# Designing a minibinder against a winged helix-turn-helix regulator

The target is a winged helix-turn-helix transcriptional regulator from Zhenhengia, possibly just one domain of it.

Target sequence: MTLAIQIFKALSDETRVTILLLLAQQNVCAKGISKRLNISEAAVSQHIKILKEAGIIIGYKQGYRVHYSVNEDTLNTLITFINDLKVSVSSVKDTSCPMRENCPKTCCHLKTQGGE

Starting binder: QSVADLSPEERRELRRYMRRFFRVLIRLIARRALSEGIMNRAETRVLRRELREYFRGIMRGAGLLSADDAA

Backbone model:
């Protein structure tokens, strides 16, 4: 299965996308996710496993808990894949994320609803 | 890896999961904009329609939508 299919499969669930969006704002542990989303920690653990296996999030130890953050490389891969699909005949691919240095989150169009 | 390199089965799975993912995104974006008071309900309906057309365009450009599925 290609990486893109694995990523989209992992994100084809409302709860998992909600977790991703939460982690894009703040790194939290599973208990923090459970509290913010009002779902059981067991359900959070299952979703986290799927997101980690797809490489979408990274777990790291902070204190006595594992915290999770978004894997920026995976998101960049996904955005590049989508951009390649959209503009196969144009040169947007050559300018894909032209503000990478100035706006590392531009590929996070999930959050850039400002102009539209 | 490009869509052209995918088997028919992989292409069907990609279409299914991308479409589902886009549907989830549209719902969450609209809900967030409404709940934060950024948009009212009429504005979120327009936003949802515009996002659907945008994502459909991406899928169509990639050859993941049939002509009769464009509805």

All structures and binding effects here are computational predictions, with no experimental measurements behind them.

Step 1. E10I+M18A+L25V is predicted to bind much more weakly than the starting design, which stays the parent. On the binder's first helix, E10 rests against target I5, M18 reaches target F8 and L85, and L25 only grazes target V17. The variant has no reliable modelled placement. Alanine is probably too short to replace methionine between two hydrophobic residues, but any of the substitutions could contribute.

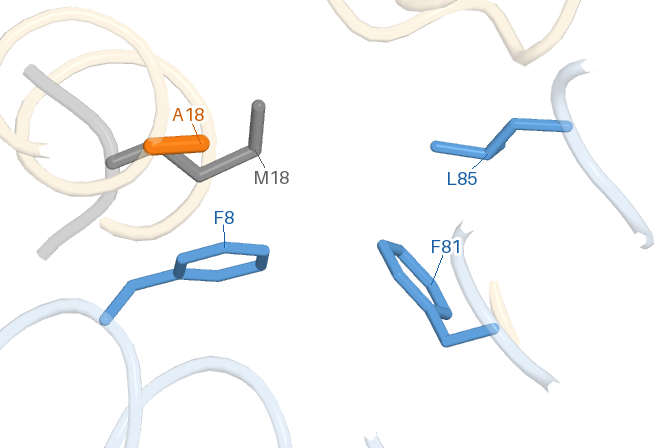
M18A beside target F8, F81 and L85, with the old side chain gray, the new one orange and target residues blue. In every panel, a dashed line is a polar contact in that particular model; some don't hold up in repeat predictions, and the text doesn't count them.

Step 2. Y17R+L25M+R31A brings a large predicted loss. In the parent, Y17 lies against target F8 and K9, and R31 forms a salt bridge with target E14. Arginine at 17 would put a positive charge near that lysine, and alanine at 31 cannot pair with glutamate. These remain suspicions, since the variant's position on the target is uncertain.

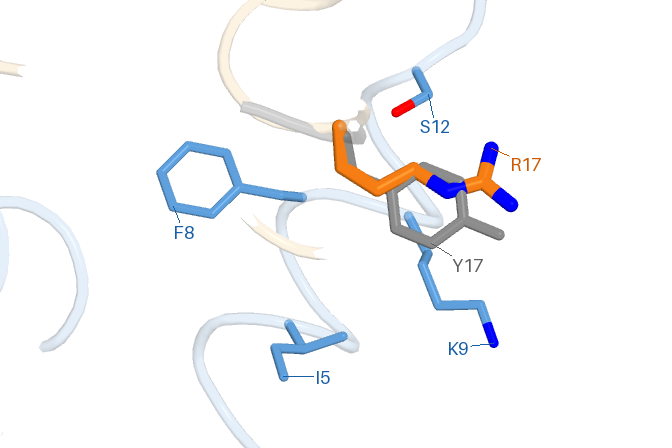
Y17R with target I5, F8, K9 and S12.

Step 3. F21M is predicted to weaken binding. The binder's phenylalanine touches target F8, L11 and V17, while methionine keeps F8 and L11 but loses V17. A broad ring seems to cover this hydrophobic patch better than a slim, flexible chain.

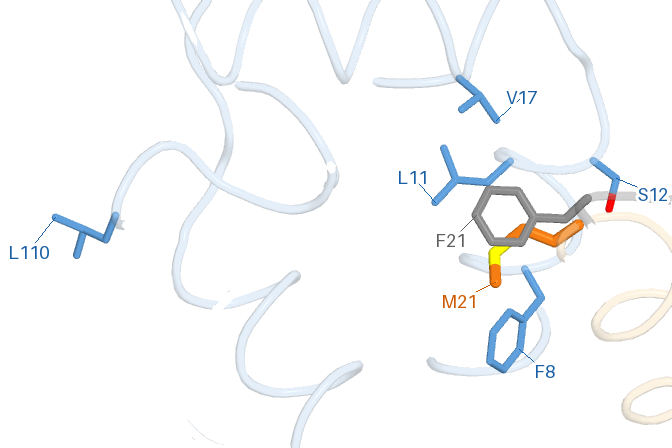
F21M with target F8, L11, S12, V17 and L110.

Step 4. Y17S is predicted to impair binding. Serine still touches target F8 and K9, and a backbone hydrogen bond forms with target S12. The binder shifts, so its E10 leaves target I5 while its E13 meets I5 and forms a salt bridge with target K9. The new polar contacts apparently cannot make up for the surface that tyrosine buries.

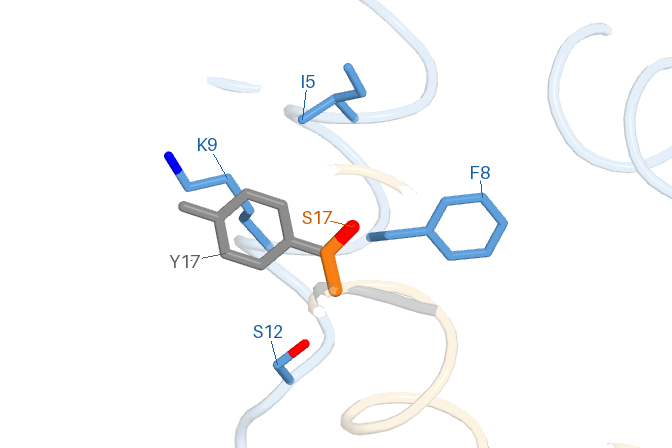
Y17S with target I5, F8, K9 and S12, the old binder laid onto the new pose.

Step 5. R27I leaves predicted binding about the same, and the parent is kept. Arginine forms a salt bridge with target E14, whereas isoleucine makes no consistent contact. That bridge looks dispensable, perhaps because the binder's R31 pairs with the same glutamate.

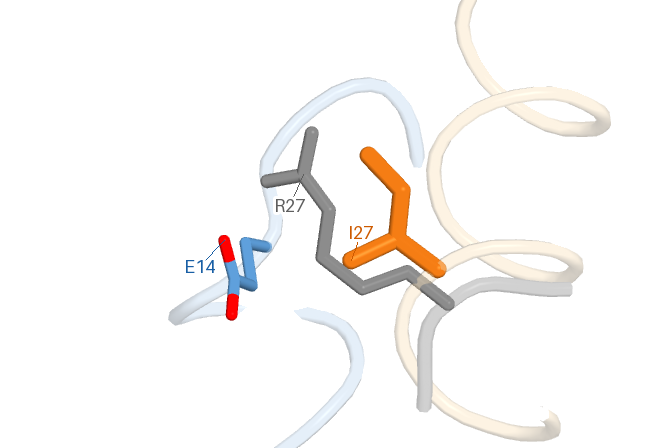
R27I with target E14.

Step 6. With Q1M+R20Q+F21V, the binder is predicted to bind more weakly. Its new M1 only brushes the target, and Q20 adds a hydrogen bond to target S12. V21 keeps target F8 and L11 but trades V17 for S12. The binder also moves, and its M18 loses target L85. Losing the ring at 21 is a plausible cause, given step 3, though valine is not tested alone.

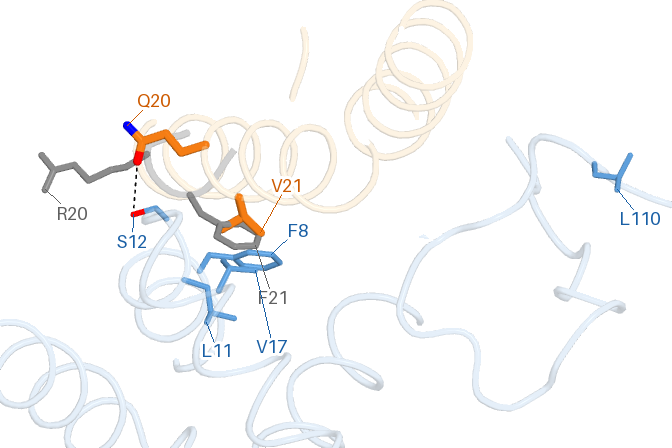
F21V and R20Q with target F8, L11, S12, V17 and L110.

Step 7. L6P+Y17N+F21Y is predicted to weaken binding sharply. Binder L6, in the N-terminal loop, only skims target I5, while Y17 and F21 both lean on target F8. Asparagine removes one ring, and tyrosine at 21 would bring a hydroxyl into a hydrophobic patch. No dependable complex emerges to show which matters.

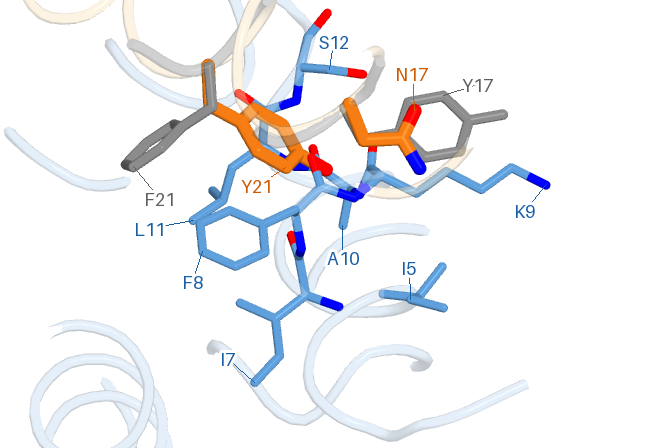
F21Y and Y17N with target I5, I7, F8, K9, A10, L11 and S12, the variant laid onto the earlier design's pose.

Step 8. R20T makes little difference to predicted binding and is not kept. Threonine sits against target S12 as arginine does, and the binder's M18 picks up target F81. Position 20 appears to need neither length nor positive charge.

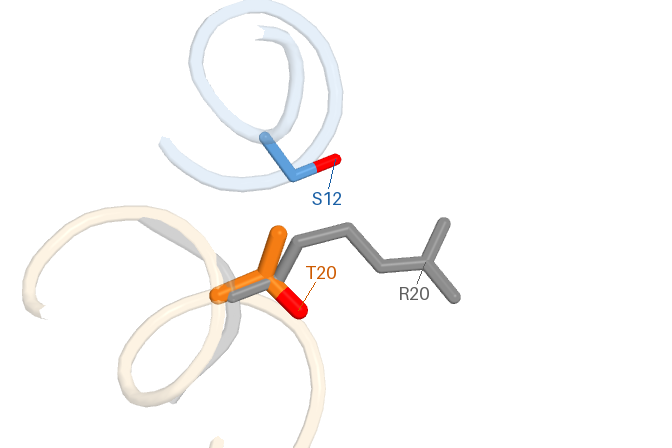
R20T with target S12.

Step 9. L6Y is predicted to bind more tightly and becomes the parent. Where leucine just skims target I5, tyrosine settles against both I5 and target T2 and hydrogen-bonds to T2. A large ring with a polar tip probably suits this spot because it offers both packing surface and a hydrogen-bonding group to the target's N-terminus.

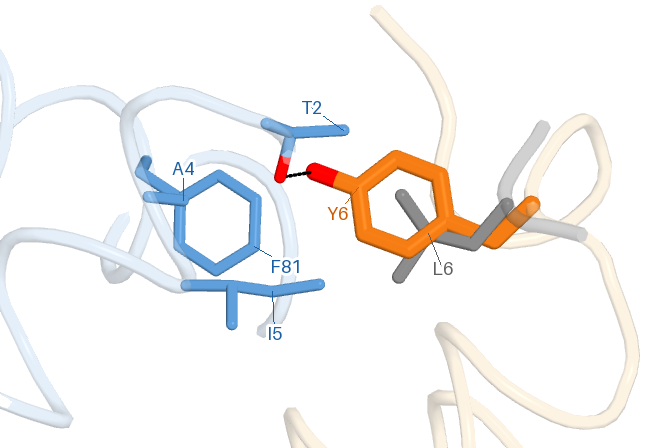
L6Y with target T2, A4, I5 and F81.

Step 10. G61S is essentially neutral for predicted binding, so the L6Y parent stands. On the binder's second helix, glycine lightly touches target S88 and V89, and serine lightly touches target L85 and S88. This edge of the interface seems to tolerate a small side chain without rewarding it.

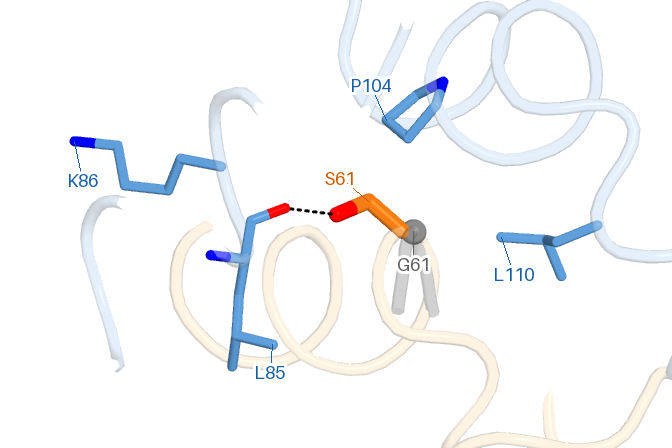
G61S with target L85, K86, P104 and L110, the old binder laid onto the new pose.

Step 11. E13A yields no clear predicted gain or loss and is set aside. The binder's glutamate grazes target M1 and I5, while alanine sits more firmly against I5. Neither the charge nor that small extra contact appears to matter much.

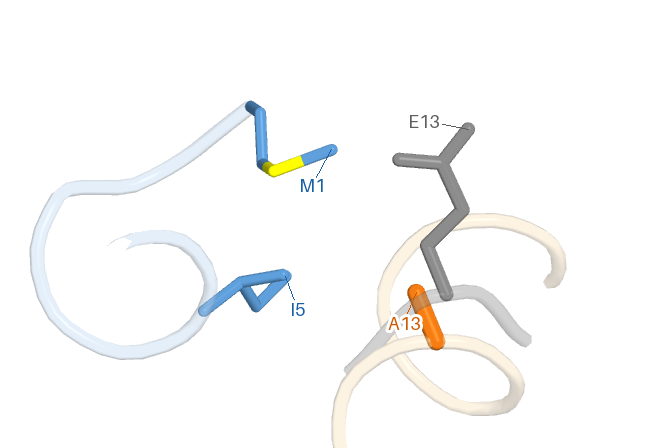
E13A with target M1 and I5.

Step 12. Y17S+F21L+A62L is predicted to impair binding severely. In the parent, Y17 covers target I5, F8 and K9, F21 spans target F8, L11 and V17, and A62 sits against target L85. The variant cannot be placed reliably. Y17S is already a predicted loss in step 4, and removing a second ring or crowding L85 with leucine may compound it.

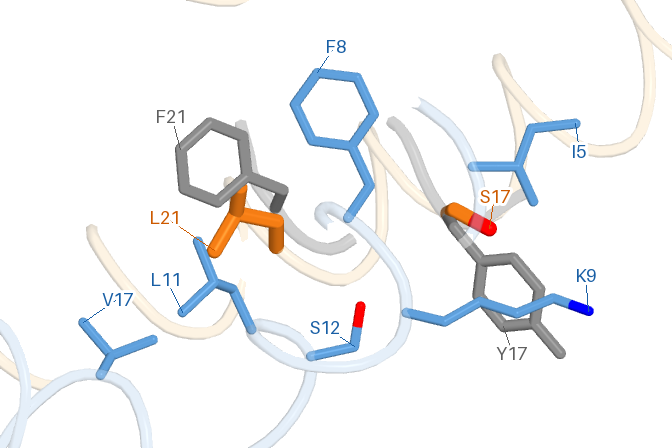
Y17S and F21L with target I5, F8, K9, L11, S12 and V17.

Step 13. L14F+M18S+V24E is predicted to bind far more weakly, and no trustworthy binding position is found. The parent's L14 nestles among target I5, F8 and F81, where phenylalanine may be too bulky. Serine at 18 gives up hydrophobic reach toward target L85. Binder V24 touches target D13, E14 and V17, so glutamate there would face two acids. Their separate effects are unknown.

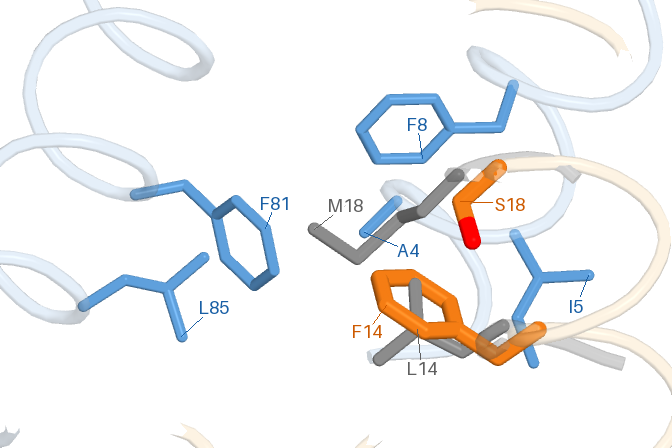
L14F and M18S with target A4, I5, F8, F81 and L85.

Step 14. S2P+I29R+L51D is predicted to improve binding and becomes the new parent. None of these binder positions, in the N-terminal loop, first helix and second helix respectively, holds a contact with the target before or after. The contacts therefore do not explain the gain, and no single substitution can take the credit.

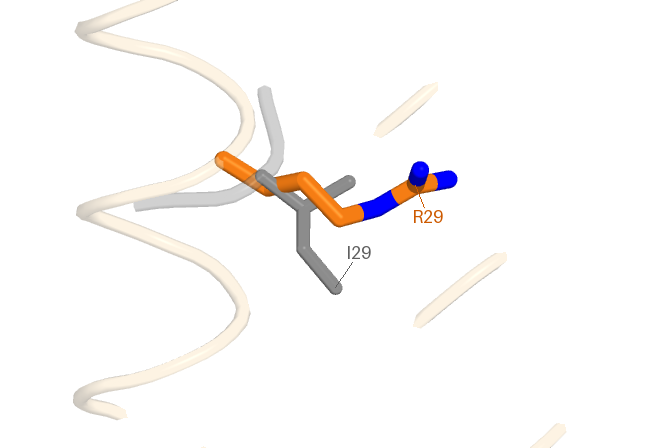
I29R, with no target residue close enough to be drawn.

Step 15. M18L+V24L+L28K gives a predicted loss. Binder L18 keeps target F8 but loses L85, and L24 exchanges target V17 for S12. Binder K28 stays on target V17, leaves E14 and hydrogen-bonds to target T18. The binder shifts, bringing its R29 against target P98. As in step 4, a new hydrogen bond may be poor compensation for hydrophobic packing.

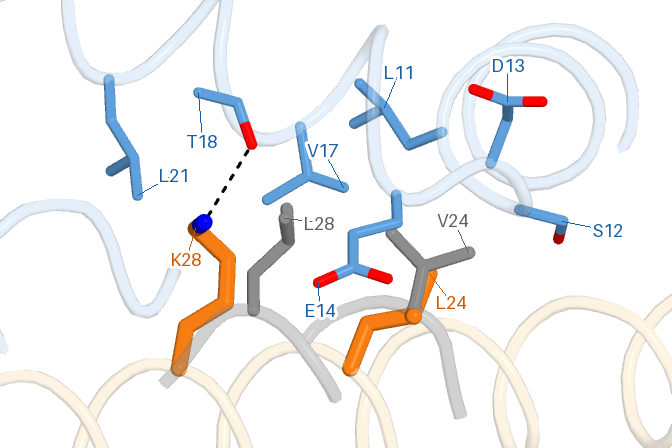
V24L and L28K with target L11, S12, D13, E14, V17, T18 and L21.

Step 16. Y17L+M18N+R32K is predicted to weaken binding greatly. The parent's Y17 covers target I5, F8 and K9, with a backbone hydrogen bond to target S12, and its M18 links target F8 and L85. Binder R32 only brushes target L21. The variant has no convincing modelled fit, plausibly because two neighbours of target F8 change together, one losing its ring and the other turning polar.

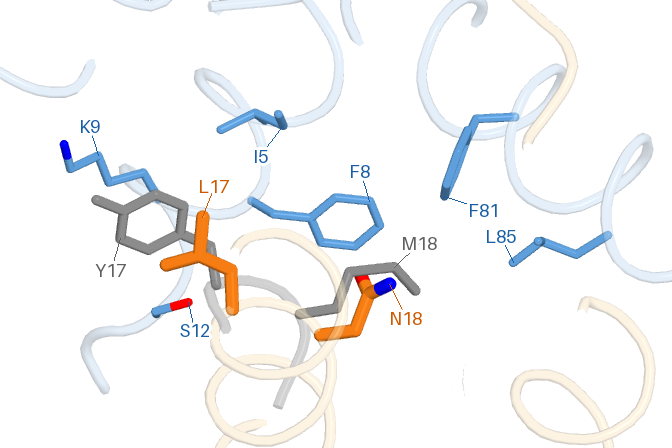
Y17L and M18N with target I5, F8, K9, S12, F81 and L85.

The best design is the parent from step 14, carrying S2P+L6Y+I29R+L51D. It is predicted to bind much more tightly than the start, with a confidently modelled interface.

Final binder: QPVADYSPEERRELRRYMRRFFRVLIRLRARRALSEGIMNRAETRVLRREDREYFRGIMRGAGLLSADDAA

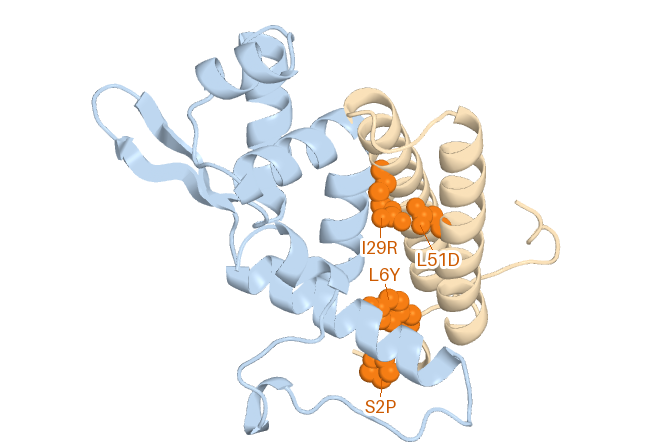
The whole final complex, with the target pale blue, the binder pale orange and the side chains that differ from the start as orange spheres.

For this target, the predictions favor a helix that surrounds target F8 with hydrophobic side chains, here the binder's L14, Y17, M18 and F21. The case for aromatic rings at 17 and 21 is the clearest, since a single substitution at either gives a predicted loss. Leucine at 14 and methionine at 18 also look worth keeping, although they are only changed in combinations. Tyrosine at 6 extends the interface to target T2 and I5 and is the only predicted gain traced to one substitution.

Around this core, the models favor retaining binder V24 and L28 against target V17, and R31 as a positive partner for target E14. On the second helix, I58 and A62 cover target L85, and Y54 hydrogen-bonds to target K86, though none is tested alone. Binder positions 13, 20, 27 and 61 tolerate the single substitutions tried, and P2, R29 and D51 are best kept as a set. The predictions argue against shrinking the side chains around target F8 or trading their packing for polar contacts and, more tentatively, against placing an acid beside target D13 and E14.